Refining a nanobody against a Nocardioides phosphopantetheinyl transferase

Our target is a 4'-phosphopantetheinyl transferase from Nocardioides: MEREQLRALADAVFREEVGAVVVARLCPRCASGGHGRPVVRVASGRAPAVSVSYAPGLIAVAWSHEGPVGVDVEAAGPPVDGIDRREWTEVEAAFKAGGAVPLSALALPPAYVGTLAGGDDAQWRIAGPGAEPS

We start from this nanobody: QVQLQESGGGLVQAGGSLRLSCAASGRTDSIDKYGWFRQAPGKEREFVAAIFGENGRTNYADSVKGRFTISRDNAKNTVYLQMNSLKPEDTAVYYCAARDDDDYYSRFNYWGQGTQVTVSS

In silico complex, binder last:
């Protein structure tokens, strides 16, 4: 599944689960709209913190109204560049959250590994062909 | 469109120190993470250290914790690896790596040519 199709799935999850519309994707370093983190709006109140991660056939979306959040998913498999895939998802999720927040393993289909960085209120969902029960 | 050039490698005796540099050039404005990897003869490439964002969150392989320090000069687009208390098993080609802030992949996709570090006993 191509990047644009996965982005459309992520946008749908934000709309359906959070009531949020993705209004941009901004790189925090260069402010480019061509890559970067999603920016969302809600009909009323403060928009939550959000994070998105893509793997082949899968998107993961996380959000939190009370603090920072990060999510990272990968296809399961042997280490890449000498790094265990689950361990790298821990590093990436913590980085995306940008702060000291708890890490927890995501309960994903066996073809995937992933980590959520966020407090007790953080929620997450997956979508895409790889999210289907086997 | 990002070029990475390592420097600072060489021959050093066990217990010694070296400082590696990695200068980034080209379209570096979206780079938000750098890493160091190494490959010894006959072994697979392995992770050494990574540094994220401008505030310098770091992560290290267990084999180098307490001995190696990764740091970054954002103004110069340069990443450093300070290697102390070197051991013969640190002998390897050391590679600098970088990644755009891109939510599609979390892996490093720019790589330097490597610099040789040889630690003699």
């Amino acid at each position: 599944m191509e990047r644009e199709q996965l982005r459309a799935l992520a946008d749908a999850v934000f709309r359906e689960e959070v009531g949020a519309v993705v209004v941009a994707r901004l790189c925090p370093r260069c402010a480019s709209g061509g890559h970067g983190r999603p920016v969302v709006r809600v009909a009323s109140g403060r928009a939550p913190a959000v994070s998105v991660s893509y793997a082949p056939g899968l998107i993961a979306v996380a959000w939190s109204h009370e603090g920072p959040v990060g999510v990272d998913v990968e296809a399961a498999g042997p280490p890449v560049d000498g790094i265990d895939r689950r361990e790298w998802t821990e590093v990436e999720a913590a980085f995306k959250a940008g702060g000291a927040v708890p890490l927890s393993a995501l309960a994903l289909p066996p073809a995937y590994v992933g980590t959520l960085a966020g407090g007790d209120d953080a929620q997450w969902r997956i979508a895409g062909p790889g999210a289907e029960p086997s | 469109q990002v070029q990475l050039q390592e420097s600072g490698g060489g021959l050093v005796q066990a217990g010694g120190s070296l400082r590696l540099s990695c200068a980034a050039s080209g379209r570096t404005d979206s780079i938000d993470k750098y890493g160091w990897f190494r490959q010894a003869p006959g072994k697979e490439r392995e992770f050494v250290a990574a540094i994220f964002g401008e505030n310098g969150r770091t992560n290290y392989a267990d084999s180098v914790k307490g001995r190696f320090t990764i740091s970054r000069d954002n103004a110069k687009n340069t990443v450093y690896l300070q290697m102390n208390s070197l051991k013969p098993e640190d002998t390897a080609v050391y590679y600098c790596a970088a990644r755009d802030d891109d939510d599609y992949y979390s892996r490093f996709n720019y790589w330097g040519q490597g610099t040789q570090v040889t630690v003699s006993s």

The nanobody sits over target helical residues W88, V91, E92 and F95, with target R29, E74 and D81 nearby. Numbering is sequential along each chain, not an antibody scheme. All structures and binding effects here are computed, and only experiments could confirm them. Each step makes replacements in the best nanobody so far, which we call the reference.

We begin with E54T, N59G and Y104D. In CDR2, E54 forms a salt bridge with target R29 and N59 grazes target V91, while Y104 in CDR3 rests against target R3 and Y54. The combination is predicted to be damaging. No reliable complex emerges, so we can only suspect the lost charge pair or aromatic surface.

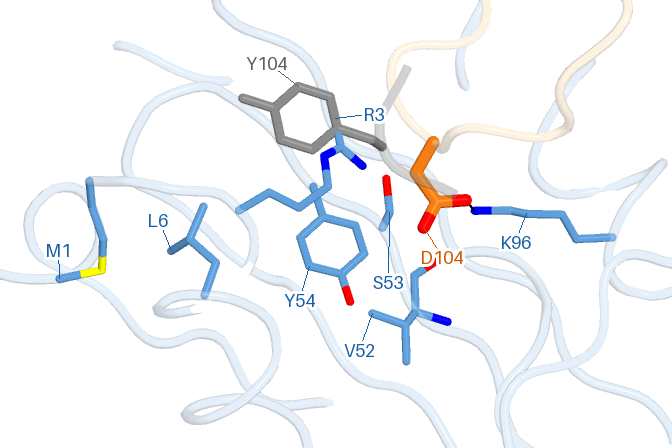
Y104D near target R3 and Y54, with the old side chain gray, the new one orange and target residues blue. Dashes in these pictures mark polar contacts in a single prediction; some don't hold up in repeat predictions, and the text doesn't count them.

Next come I31F, K33R and F108L. In CDR1, the I31 backbone hydrogen-bonds to target R29 and K33 pairs with target E92; in CDR3, F108 lies against target W88. The calculation disfavors this set. The nanobody's placement becomes uncertain, leaving no contacts to explain why.

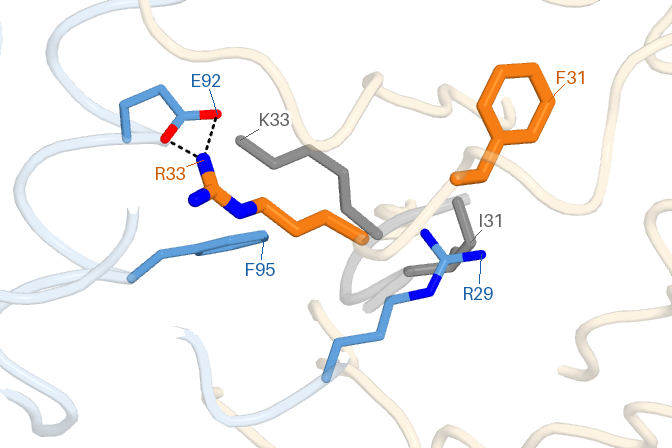
K33R and I31F, with target R29, E92 and F95.

Now consider R57V, N59V and Y105S. R57 brushes target A94, F95, G98 and G99, N59 grazes target V91, and Y105 has no lasting partner. This design is predicted to bind more tightly and becomes the reference. V59 settles against target V91, while V57 and S105 make no consistent contact. Valine may suit this nonpolar patch, although we cannot separate the three effects.

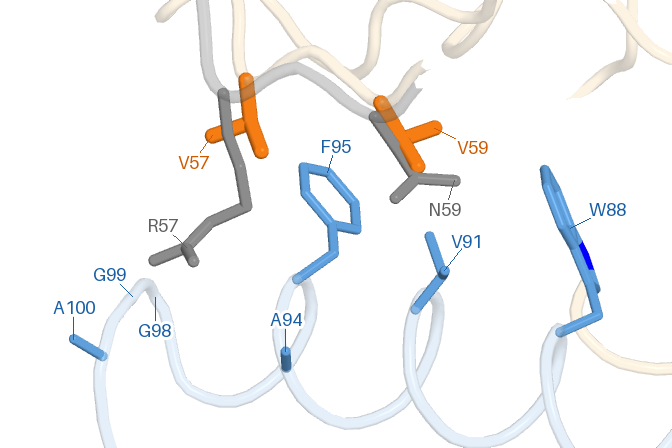
R57V and N59V beside target V91, A94 and F95.

The fourth step brings D32H, G53P and G56D. D32 only skims target R29, G53 skims target F95, and G56 sits clear. These replacements are predicted to be beneficial, and we keep them. H32 hydrogen-bonds to target E92 and lies against F95, plausibly because its ring offers both a donor and a flat face. P53 meets target R29, D56 stays free, and nanobody E54 gains a salt bridge to target R37.

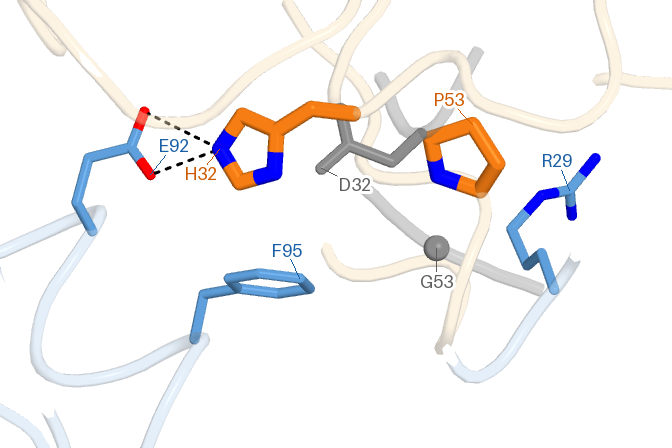
D32H and G53P with target R29, E92 and F95.

Then we have P53F, Y104G and R107L. P53 touches target R29, Y104 now touches target P56, and R107 lies on target V80, near the like-charged R85. Predicted binding is much weaker. F53 still reaches target R29 and L107 contacts target V80 and W88, but G104 offers little. The nanobody shifts and H32 loses its hydrogen bond, which may outweigh any relief of charge repulsion.

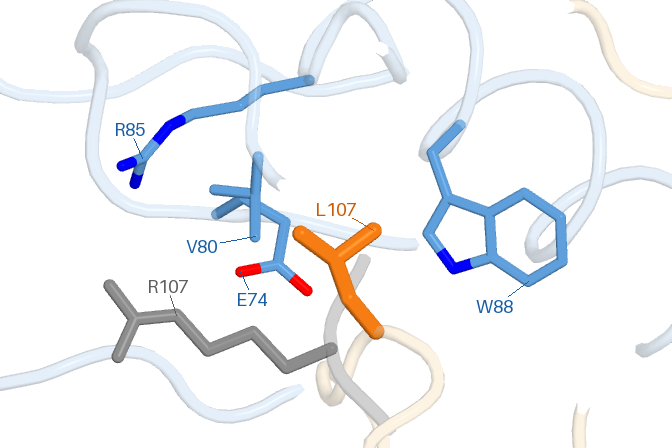
R107L among target E74, V80, R85 and W88.

Step six combines T58A with S106P. T58 has no regular partner, whereas S106 hydrogen-bonds to target E74 through both backbone and side chain and touches target W88. The pair is predicted to be deleterious. Proline stays against both residues but cannot donate hydrogen bonds, and framework R45 loses its salt bridge to target D81. Either loss could matter, as could A58, though it makes no contact.

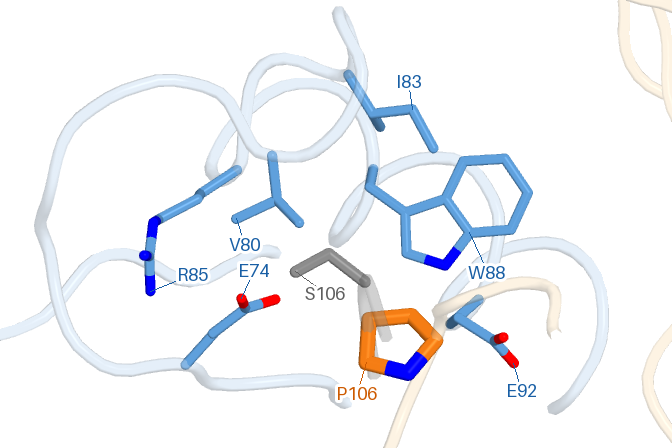
S106P near target E74, V80 and W88.

We turn to D29V, K33R and S106R. Nanobody D29 touches target C30 and makes a backbone hydrogen bond to target R29; K33 pairs with target E92, and S106 bonds to target E74. Here the calculation predicts weaker binding. V29 keeps the backbone bond and R33 the salt bridge, but R106 merely grazes target V80, and H32 loses its hydrogen bond to target E92. The longer arginines may fit poorly.

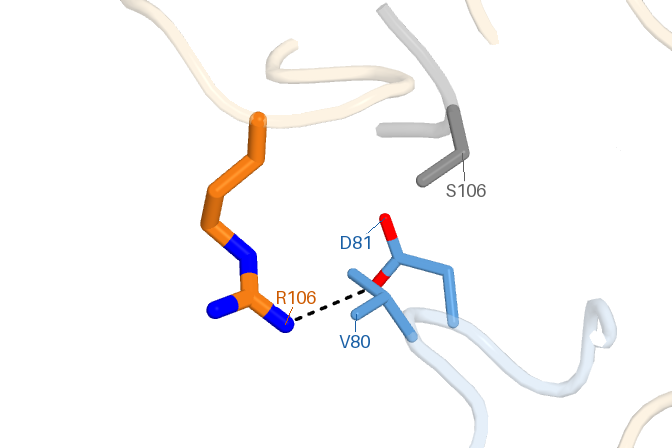
S106R near target V80 and D81, with the old nanobody overlaid on the new pose.

Step eight tries D29E, I31V and S105L. D29 holds target R29 and C30, and I31 skims target R29. In the current reference, S105 hydrogen-bonds to target D72, E74 and W88. The set is disfavored by the calculation. E29 hardly reaches target R29, V31 changes little, and L105 loses contact. Leucine has no hydroxyl for those acidic partners, a likely cost.

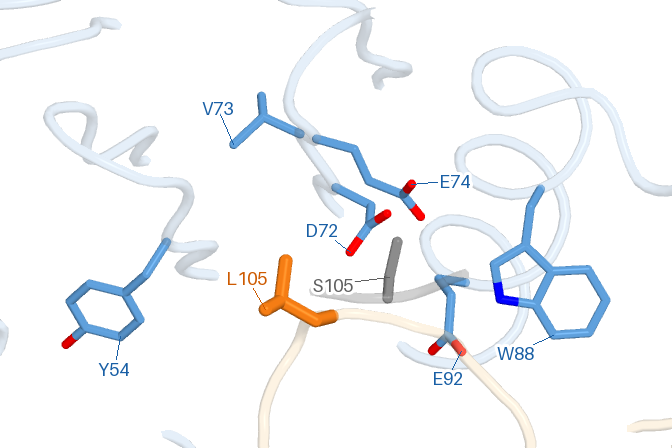
S105L with target D72, E74, W88 and E92.

Next are S30D, R107Y and F108Y. S30 brushes target H35, R107 rests on target V80 near R85, and F108 just reaches target I83. Together they are predicted to be damaging. Yet Y107 hydrogen-bonds to target R85, Y108 lies against target I83 and W88, and D30 makes glancing contacts. Although nanobody D103 loses its packing against target R3, the contacts do not readily explain the result.

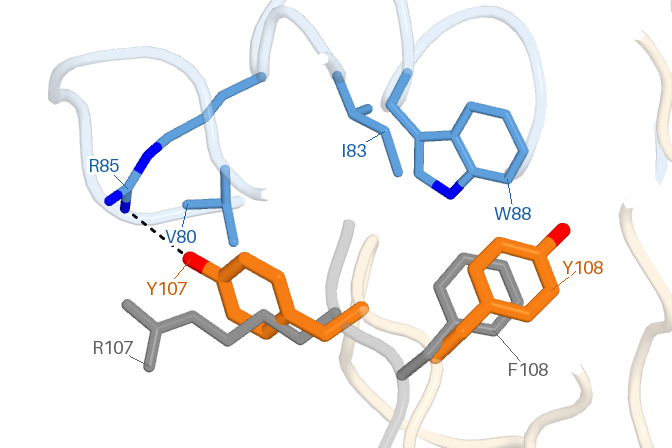
R107Y and F108Y beside target V80, I83, R85 and W88.

Step ten takes P53Y, D103R and S105L. P53 touches target R29, D103 forms a salt bridge with target R3, and S105 bonds to target D72, E74 and W88. The prediction is strongly deleterious. Y53 retains its partner, but R103 only brushes target E92 and K96, and L105 again disengages. The nanobody shifts, breaking the H32 hydrogen bond. As with F53, a large ring may strain CDR2, though neither is tested alone.

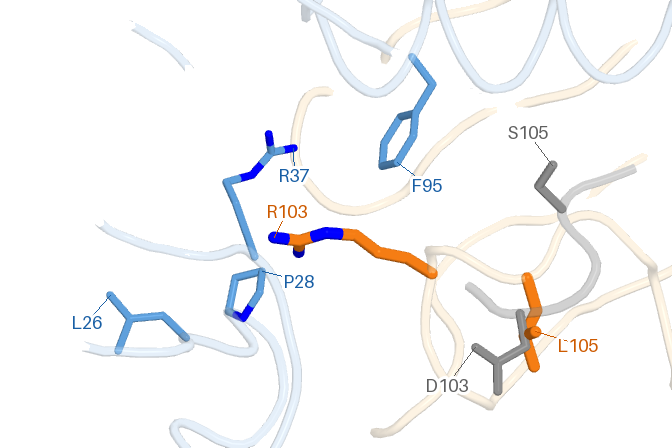
D103R and S105L with target P28, R37 and F95, the old nanobody overlaid on the new pose.

Now we make K33V, V59N and S106P. K33 pairs with target E92, V59 touches target V91, and S106 bonds to target E74. The calculation favors this combination, so it becomes the reference. V33 rests on target W88, N59 keeps the V91 contact, and P106 meets target E74 and V80. Nanobody R99 takes over the salt bridge to target E92, and V57 reaches target F95 and G98. The added nonpolar contact may offset the lost hydrogen bonds. Recall that S106P fared differently in step six, so its companions evidently matter.

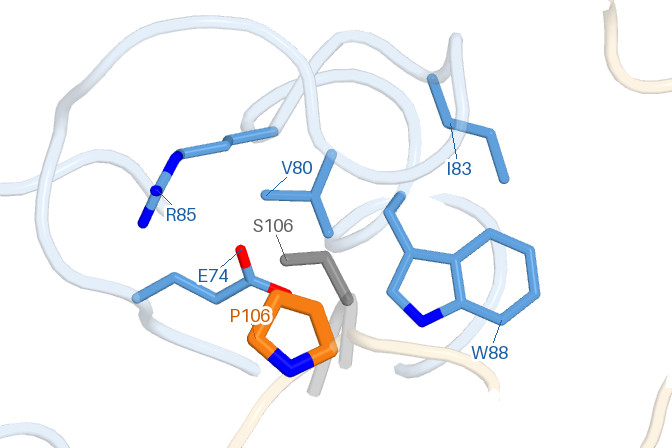
S106P among target E74, V80, I83 and W88.

Step twelve pairs R99K with Y104R, both in CDR3. R99 holds that salt bridge to target E92, and Y104 touches target R3. The pair is predicted to be advantageous and is carried forward. Neither new side chain has a persistent partner, but nanobody R107 now pairs with target E74 and lies against W88. Any benefit seems indirect, perhaps from the loop resettling.

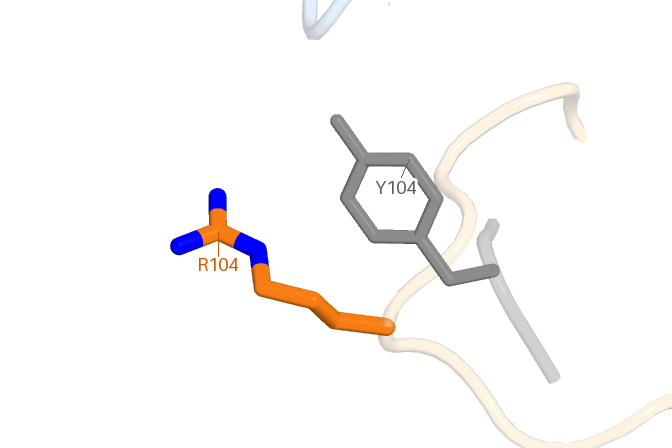
Y104R, with the old nanobody overlaid on the new pose and no target residue close enough to draw.

Consider F52K, N55S and D103F. In CDR2, F52 lies across target V91, E92 and F95, and N55 hydrogen-bonds to the target F95 backbone; D103 is now unengaged. This variant is predicted to bind far more weakly, and no dependable arrangement is found. Lysine probably substitutes poorly for a ring on this largely nonpolar surface, and serine may be too short to reach the backbone.

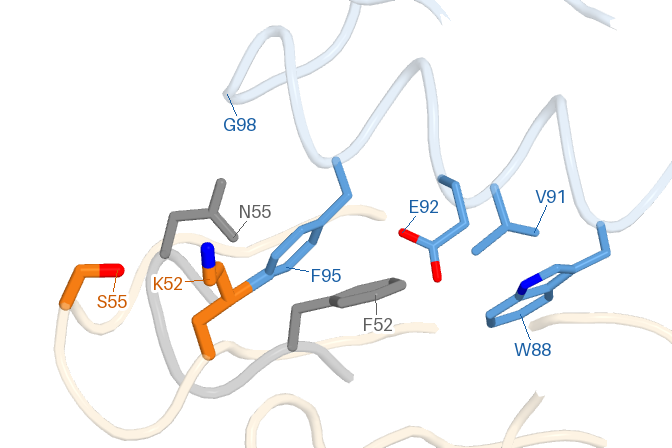
F52K and N55S near target V91, E92 and F95.

Then come E54R, D101Q and R107V. Nanobody E54 pairs with target R29 and R37, D101 touches target R29, and R107 pairs with target E74 while covering V80 and W88. The calculation strongly disfavors them. R54 keeps only target F95, Q101 disengages, V107 scarcely reaches target V80, and the nanobody shifts. Losing salt bridges on both sides of the site is a plausible cause.

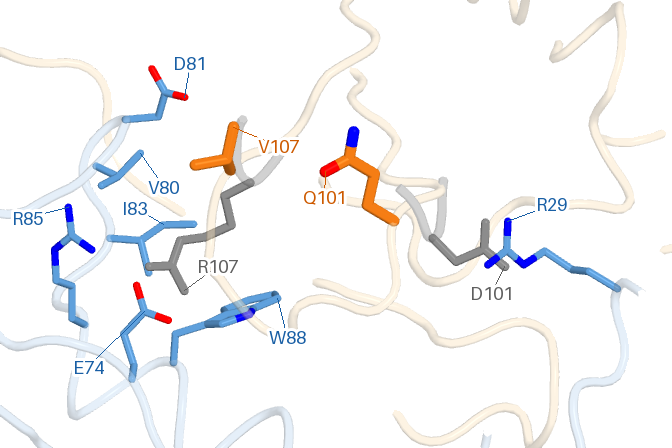
R107V and D101Q with target R29, E74, V80 and W88.

Step fifteen makes F52L and D102K. F52 covers target V91, E92 and F95, while D102 has no stable partner. The change is predicted to be severely damaging, and the complex can no longer be placed with confidence. Leucine is nonpolar too, so the ring's size and shape may matter, although the charge reversal at 102 could contribute.

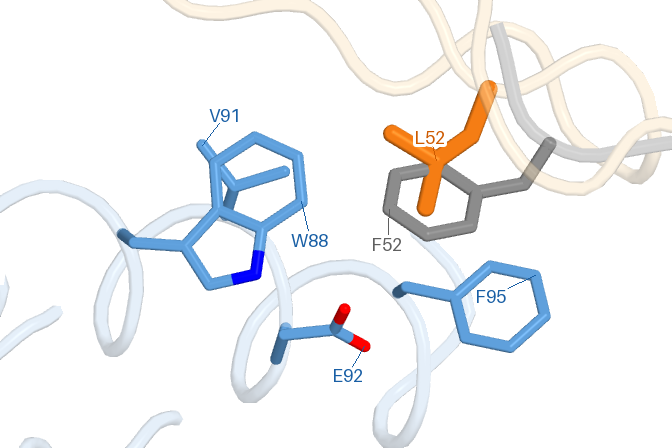
F52L with target W88, V91, E92 and F95.

The best design overall comes from step twelve, and carries D32H, K33V, G53P, G56D, R57V, R99K, Y104R, Y105S and S106P. It is predicted to bind far more tightly than the start, with a confidently modelled interface.

Here is its sequence: QVQLQESGGGLVQAGGSLRLSCAASGRTDSIHVYGWFRQAPGKEREFVAAIFPENDVTNYADSVKGRFTISRDNAKNTVYLQMNSLKPEDTAVYYCAAKDDDDRSPRFNYWGQGTQVTVSS

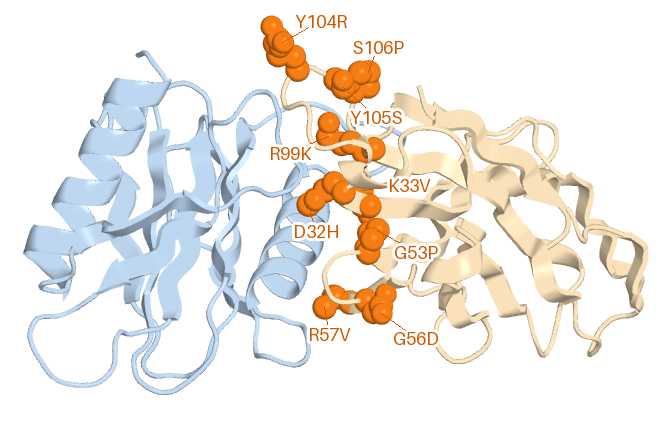
The final complex, with the target pale blue, the nanobody pale orange and side chains that differ from the start as orange spheres.

So what does this target want? The predictions favor nonpolar cover for target I83, W88, V91 and F95, supplied by nanobody phenylalanines at 37, 47, 52 and 108 and valines at 33 and 57. Around that core they favor matched polar groups on the nanobody: histidine at 32 for target E92, asparagine at 55 for the target F95 backbone, glutamate at 54 for target R29 and R37, and arginine at 107 for target E74.

The calculation disfavors designs that give up F52, E54 or R107, or that put a large ring at nanobody position 53 or leucine at 105. Because every step changes several residues, these preferences are inferences about combinations, and no single replacement is shown to be responsible.